Designing a minibinder against a mycobacterial Prevent-host-death protein

The surface that the binder covers on the mycobacterial Prevent-host-death protein is largely helical, a stretch of nonpolar side chains bordered by charged and polar ones. The binder is a helical protein of 80 residues. All structures and effects on binding described here are computed, and none has been measured.

Target: MVVLNPTRMRSITDAKTKFNALVSEAQAGQSAHIVSGANVVAHLVPATARIVDDANVLASMLQALVQREVDWIVADSKKNDGQFYSAGDVMGRALGWAWRTDAALFMQIVTDYIGLLAARIGRPLRRDESRALIRESLGAALTDGEVATADAHLARNWDEWMLDAH

Starting binder: SEFEEAMREFHEEIMEELEEKLEEVKESGGKKKSEELLAISEKVHEFIDEFDVPDELQEEYFKLLDEYFNLFLDFLEEYY

Predicted structure:
């Protein structure tokens, strides 16, 4: 289960009871995630939501970007004895933006990225291999200190996220 | 070649459409245009999936995709 923003999750019962408050919060730009058990089953969003708050559009655009990056890495690795190097600043900008915006979003993009790459090469990536690739990508967009912080976050959360890598 | 024509079509059609829709979002004060942007995203997925890129055109292909994604990322960084 991917957790988008725990502070914005509301049970169905809570959403029913506090619906007017949720609508007011949405009008102020704060979307809500309606959950049933462990699953997000709906979203309450502003009527004037920006496109980047639309989970479907954001997910679709980021997935295409991940696919572009994986396609590059596989093609480039044929020239590098099978070693993986980041393609440039596009993936780093996306990961850097995500890291500065929402660490859970960052982890989701990393999980999708490493999962797709593993699927394309027919084996899981090693932890050190994956972290090196992510650090290289982030170096295009973040300061060295920010990269170290994001990498430490990745390391702390590796088992939770990467055991379920897609 | 067929791939060179596909790259030109991507540039002329998809990039122009994305620029127009992002500008419309900016002009509307961020009003949602999600169906139209999702349709653009699907065209991008289709473009990525449909062609075996000749080795000599790999750099040009990824540069073109980078133009698209940098435009999208410029928008994200400005408005999110």
């Amino acid at each position: 289960m991917v957790v988008l923003n725990p502070t914005r999750m509301r049970s169905i019962t809570d959403a029913k009871t506090k619906f007017n408050a949720l609508v007011s919060e949405a009008q102020a730009g704060q979307s809500a995630h309606i959950v049933s058990g462990a699953n997000v089953v709906a979203h309450l969003v502003p009527a004037t939501a920006r496109i980047v708050d639309d989970a479907n559009v954001l997910a679709s655009m980021l997935q295409a970007l991940v696919q572009r990056e994986v396609d590059w890495i596989v093609a480039d690795s044929k020239k590098n004895d099978g070693q993986f190097y980041s393609a440039g600043d596009v993936m780093g900008r996306a990961l850097g933006w995500a890291w500065r915006t929402d660490a859970a979003l960052f982890m989701q993009i990393v999980t999708d990225y490493i999962g797709l790459l593993a699927a394309r090469i027919g084996r899981p990536l090693r932890r050190d291999e994956s972290r090196a690739l992510i650090r290289e990508s982030l170096g295009a967009a973040l300061t060295d200190g920010e990269v170290a912080t994001a990498d430490a976050h990745l390391a702390r959360n590796w088992d939770e996220w990467m055991l379920d890598a897609h | 070649s067929e791939f060179e024509e596909a790259m030109r079509e991507f540039h002329e059609e998809i990039m122009e459409e994305l620029e127009e829709k992002l500008e419309e979002v900016k002009e509307s004060g961020g009003k949602k245009k999600s169906e139209e942007l999702l349709a653009i995203s699907e065209k991008v997925h289709e473009f990525i999936d449909e062609f075996d890129v000749p080795d000599e055109l790999q750099e040009e292909y990824f540069k073109l995709l980078d133009e698209y994604f940098n435009l999208f990322l410029d928008f994200l960084e400005e408005y999110y």

The binder's second helix lies along target residues D54 to Q67, while its third reaches target L58, R68, V90, R93 and W97, among others. Each mutant is compared with the parent sequence, meaning the best design so far. All mutations are in the binder.

The first mutant combines D74Q and E77W, replacing two acids that form salt bridges with target R93. It scores far below the parent sequence, and no reliable bound arrangement emerges. Removing both negative charges beside the arginine is a plausible cause, though the bulk of tryptophan may also matter.

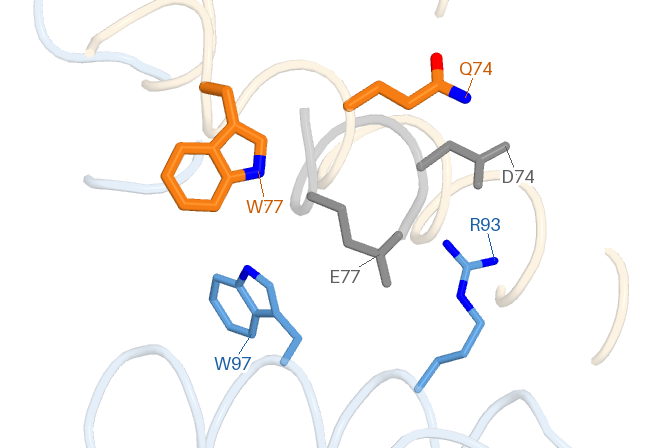
D74Q and E77W overlaid on the parent pose near target R93 and W97, with old side chains gray, new ones orange and target residues blue. Each close-up shows one of several predicted models, with close polar atoms joined by dashes; the description keeps to bonds found in a majority of the models.

L37Y and L76K alter two leucines, the first resting on target V57 and M61, the second on target L58 and W97. Predicted affinity is much lower, and the binder's placement becomes uncertain. Lysine probably suits such greasy surroundings poorly, but the tyrosine could share the blame.

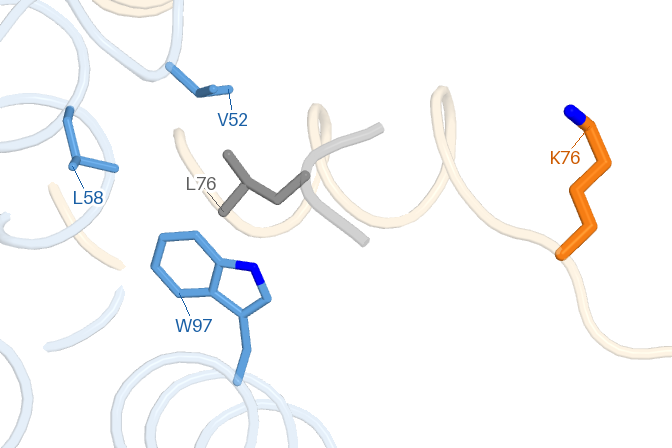
L76K overlaid on the parent pose, with target V52, L58 and W97.

Next come F62M and E77Q. F62 lies against target R68, D71 and W72, and E77 pairs with target R93. The calculation disfavors this mutant. Methionine keeps R68 and W72 but not D71, while glutamine trades the salt bridge for a hydrogen bond. The lost charge pairing may account for the decline.

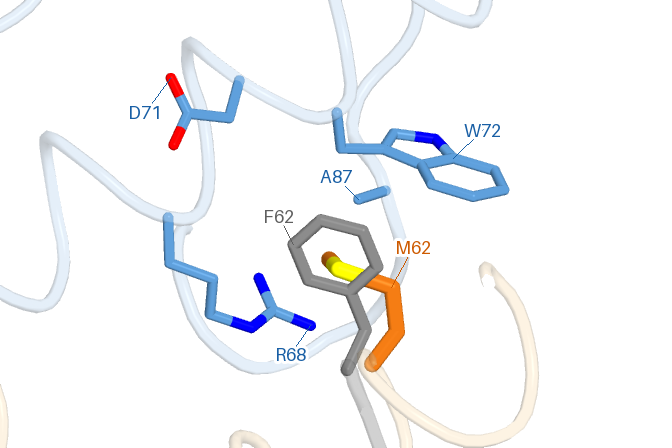
F62M beside target R68, D71 and W72.

S41W replaces a serine that hydrogen-bonds to target S60 and touches M61; Y79Q replaces a tyrosine that contacts target R50. The pair ranks lower. Tryptophan touches S60 and M61 without the hydrogen bond, glutamine finds no stable partner, and the binder shifts, detaching its H45 from the target. The large ring may be prying the helix away.

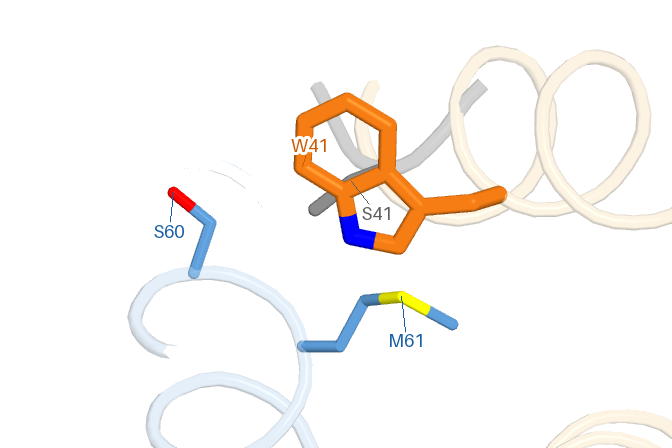
S41W beside target S60 and M61.

Another mutant carries L37I, F72S, E77T and Y79W. In the parent, L37 touches target V57 and M61, F72 also touches M61, E77 pairs with target R93, and Y79 meets target R50. The combination is expected to reduce affinity sharply and yields no trustworthy complex. It gives up both an aromatic contact and a charge pair, so no single cause can be assigned.

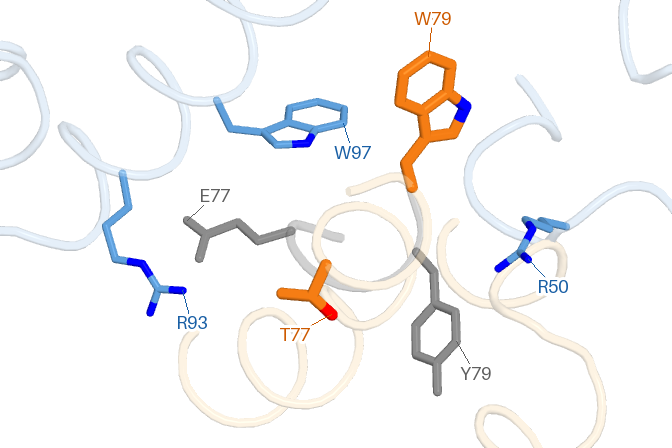
E77T and Y79W overlaid on the parent pose, with target R50, R93 and W97.

K32R, S34P, F69K and E77L arrive together. K32 grazes target D54, S34 hydrogen-bonds to it, F69 nestles among target A64, L65, R68 and V90, and E77 pairs with target R93. This mutant ranks far lower, with no dependable docking. Proline can disrupt a helix, lysine brings charge into a largely nonpolar site, and leucine cannot form a salt bridge; any of these could contribute.

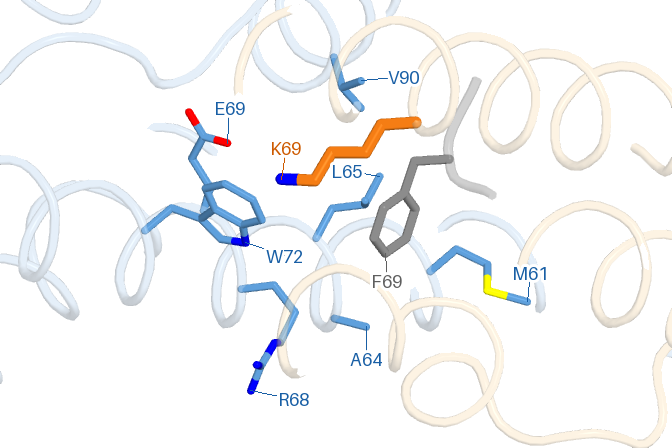
F69K among target M61, A64, L65, R68 and V90.

I48A shortens a side chain touching target A64 and Q67, and F62L removes the ring beside target R68, D71 and W72. The result scores below the parent sequence. Alanine makes no lasting contact, leucine retains only R68 and W72, and the binder shifts so that its H45 leaves target Q63. Packing lost without replacement is a possible explanation.

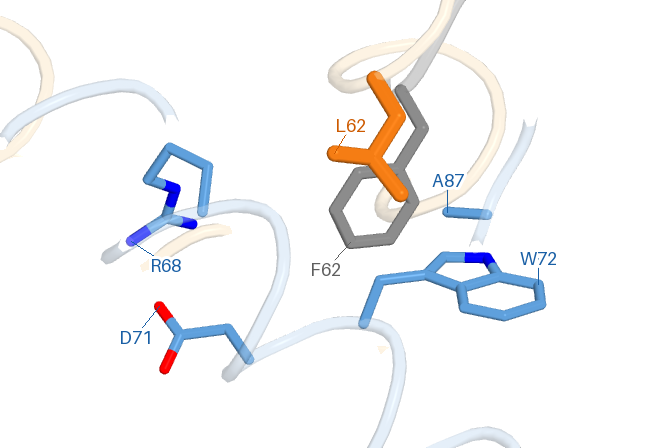
F62L beside target R68, D71 and W72.

E42I changes a residue with no stable target contact, and D49N changes one that hydrogen-bonds to target Q67. The calculation favors this mutant, which becomes the parent sequence. Asparagine keeps the hydrogen bond and isoleucine gains no partner, so the contacts do not explain the improvement. Removing two negative charges might help against a target that is acidic overall.

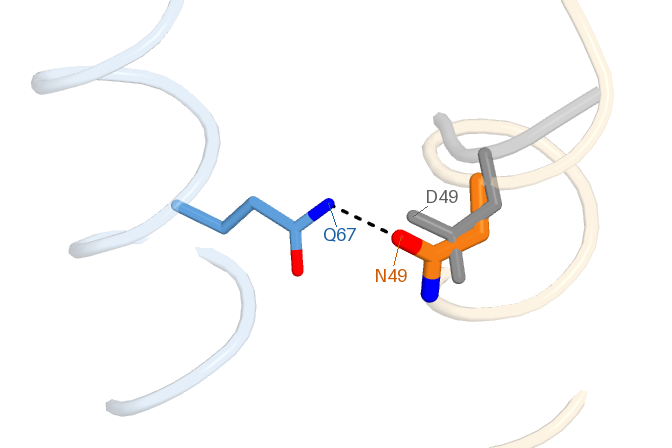
D49N beside target Q67.

L73T and L76I both fall in the third helix, where L73 touches target L65, V90, R93 and A94, and L76 touches target L58 and W97. Predicted affinity falls steeply. The binder moves, and although isoleucine keeps both partners, threonine retains only R93. This suggests that position 73 needs a longer nonpolar side chain, though neither mutation is tested alone.

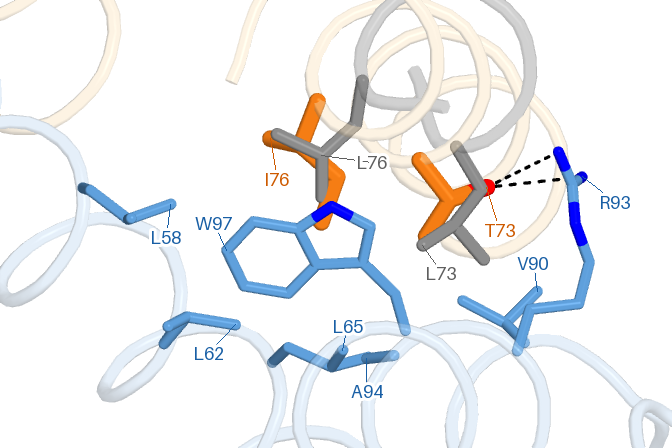
L73T and L76I with target L58, L65, V90, R93, A94 and W97.

Y61K replaces a tyrosine that only brushes target D71, while L76V shortens the leucine against target L58 and W97. The mutant ranks about level with the parent sequence and is not kept. Valine holds both contacts, lysine makes no steady one, and binder N49 loses its hydrogen bond to target Q67. Position 76 appears to tolerate a smaller aliphatic residue.

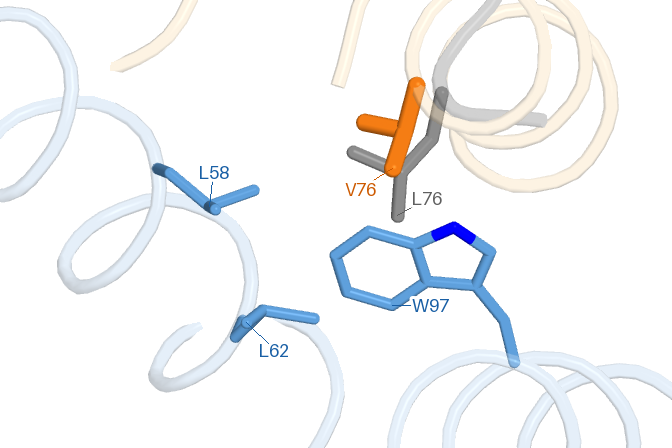
L76V near target L58, L62 and W97.

D74E lengthens an acid paired with target R93, and Y80I replaces the terminal tyrosine, which rests on target W97. Together they are expected to reduce affinity. Isoleucine still touches W97, but glutamate hardly meets R93. A salt bridge depends on geometry as well as charge, and aspartate may fit better here.

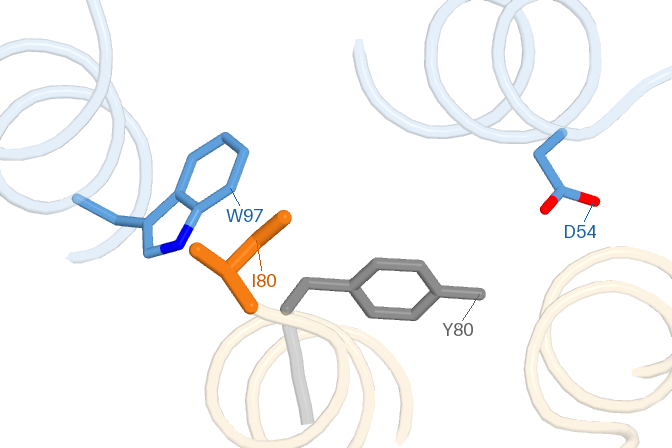
Y80I near target D54 and W97.

L73E and L76P return to the leucines covering target L65, V90, R93 and A94, and target L58 and W97, respectively. This mutant is strongly disfavored by the calculation, and its position on the target is unresolved. Partly burying an acid and putting proline in a helix are both likely to be costly.

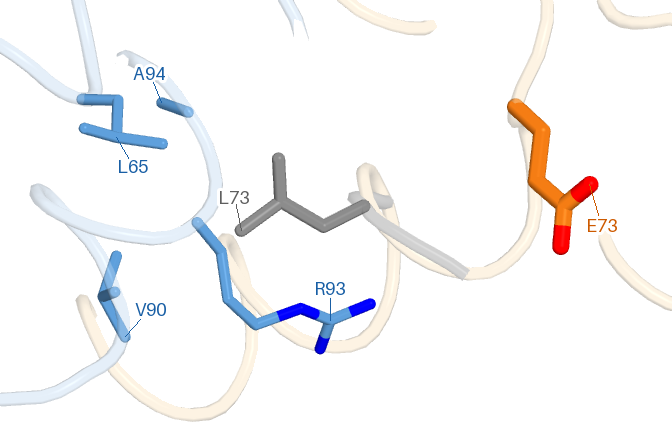
L73E overlaid on the parent pose, with target L65, V90, R93 and A94.

S41A removes the hydroxyl that bonds to target S60, from a residue also touching M61, and Y61V replaces the tyrosine skimming target D71. The pair scores far below the parent sequence. Alanine keeps M61, valine has no steady partner, and binder L73 loses target L65. These modest changes do not explain so large a drop. Valine might disturb the binder's own helix or core.

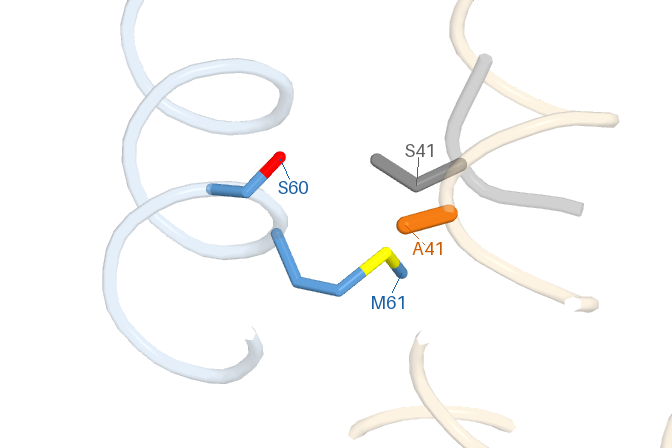
S41A beside target S60 and M61.

L37K changes a leucine that now only lightly touches target V57 and M61, and F69I changes the ring set among target A64, L65, R68 and V90. Predicted affinity is far lower, with no convincing bound pose. Isoleucine may fill the site less well than phenylalanine, and lysine places a charge near nonpolar residues.

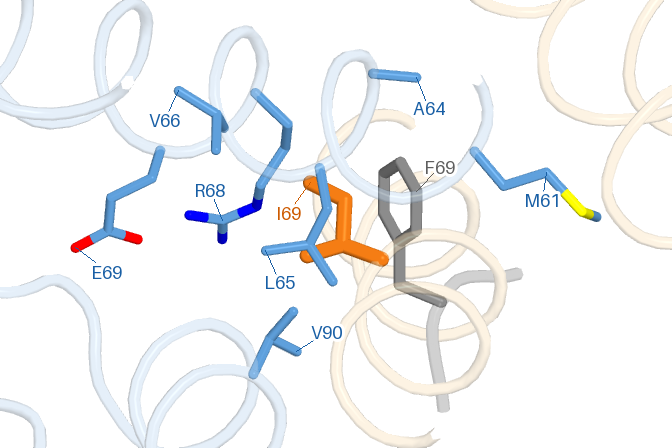
F69I overlaid on the parent pose, with target M61, A64, L65, R68 and V90.

F72W, L73A, L76Y and E77N rework the end of the third helix. F72 touches target M61, L73 the target patch around V90, L76 target L58 and W97, and E77 target R93 and W97. The mutant ranks much lower and cannot be placed with confidence. Enlarging two residues, shrinking another and removing a charge probably spoils the fit.

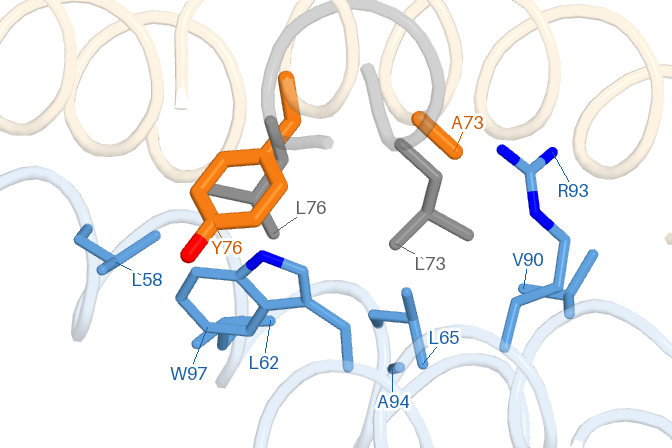
L73A and L76Y overlaid on the parent pose, with target L58, L65, V90, R93, A94 and W97.

Now consider L22Y, S41A, H45F and F62H. L22 has no stable target contact, S41 bonds to target S60 and touches M61, H45 bonds to the S60 backbone and touches target Q63 and A64, and F62 meets target R68, D71 and W72. This mutant scores above the parent sequence and replaces it. Tyrosine gains no steady contact, alanine keeps M61, phenylalanine keeps A64, and histidine keeps R68 and W72.

The binder also shifts: its L37 gains target D54 and L58 and its E59 gains target W72, while its S34 leaves target D53 and its I48 leaves target A64 and Q67. The new seating may compensate for both hydrogen bonds lost at S60, but no one mutation can be credited. S41A also appears in a strongly disfavored mutant, so the mutations that accompany it matter.

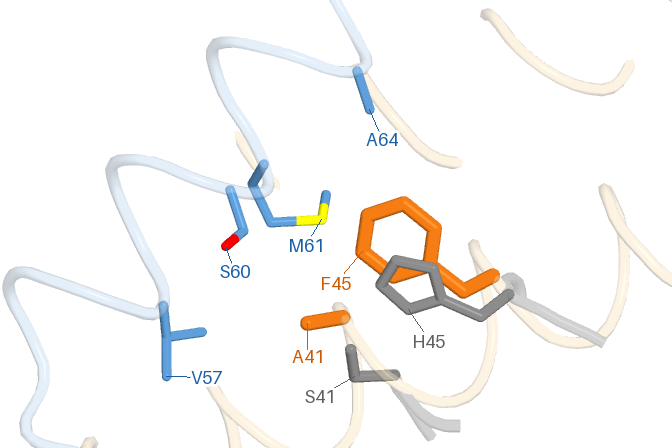
H45F and S41A, with the old binder overlaid on the new pose, near target V57, S60, M61 and A64.

This last mutant is the best design overall. It carries L22Y, S41A, E42I, H45F, D49N and F62H, ranks far higher than the starting binder, and has a confidently predicted interface.

Final binder: SEFEEAMREFHEEIMEELEEKYEEVKESGGKKKSEELLAIAIKVFEFINEFDVPDELQEEYHKLLDEYFNLFLDFLEEYY

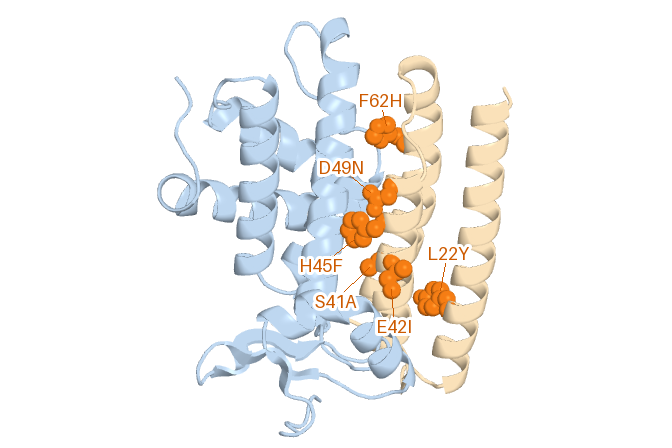
The final complex, with the target pale blue, the binder pale orange and side chains that differ from the start as orange spheres.

For this target, the predictions favor a nonpolar center. Binder L37, F69, F72, L73 and L76 cover target V57, L58, M61, A64, L65, V90, A94 and W97. They favor keeping phenylalanine at 69 and 72 and leucine at 37 and 73, while 76 seems to accept valine. At the border, they favor acids facing arginines: binder D74 and E77 with target R93, and binder D66, never varied, with target R68. Binder S34 and Y80 hydrogen-bond to target D54.

The best combination has a small residue at binder position 41, rings at 45 and 62, and neutral residues at 42 and 49. The predictions argue against charges in the nonpolar center, prolines in the contacting helices, bulk at 41, and loss of the acids facing target R93. Because every mutant changes several residues, these preferences remain inferences from combinations.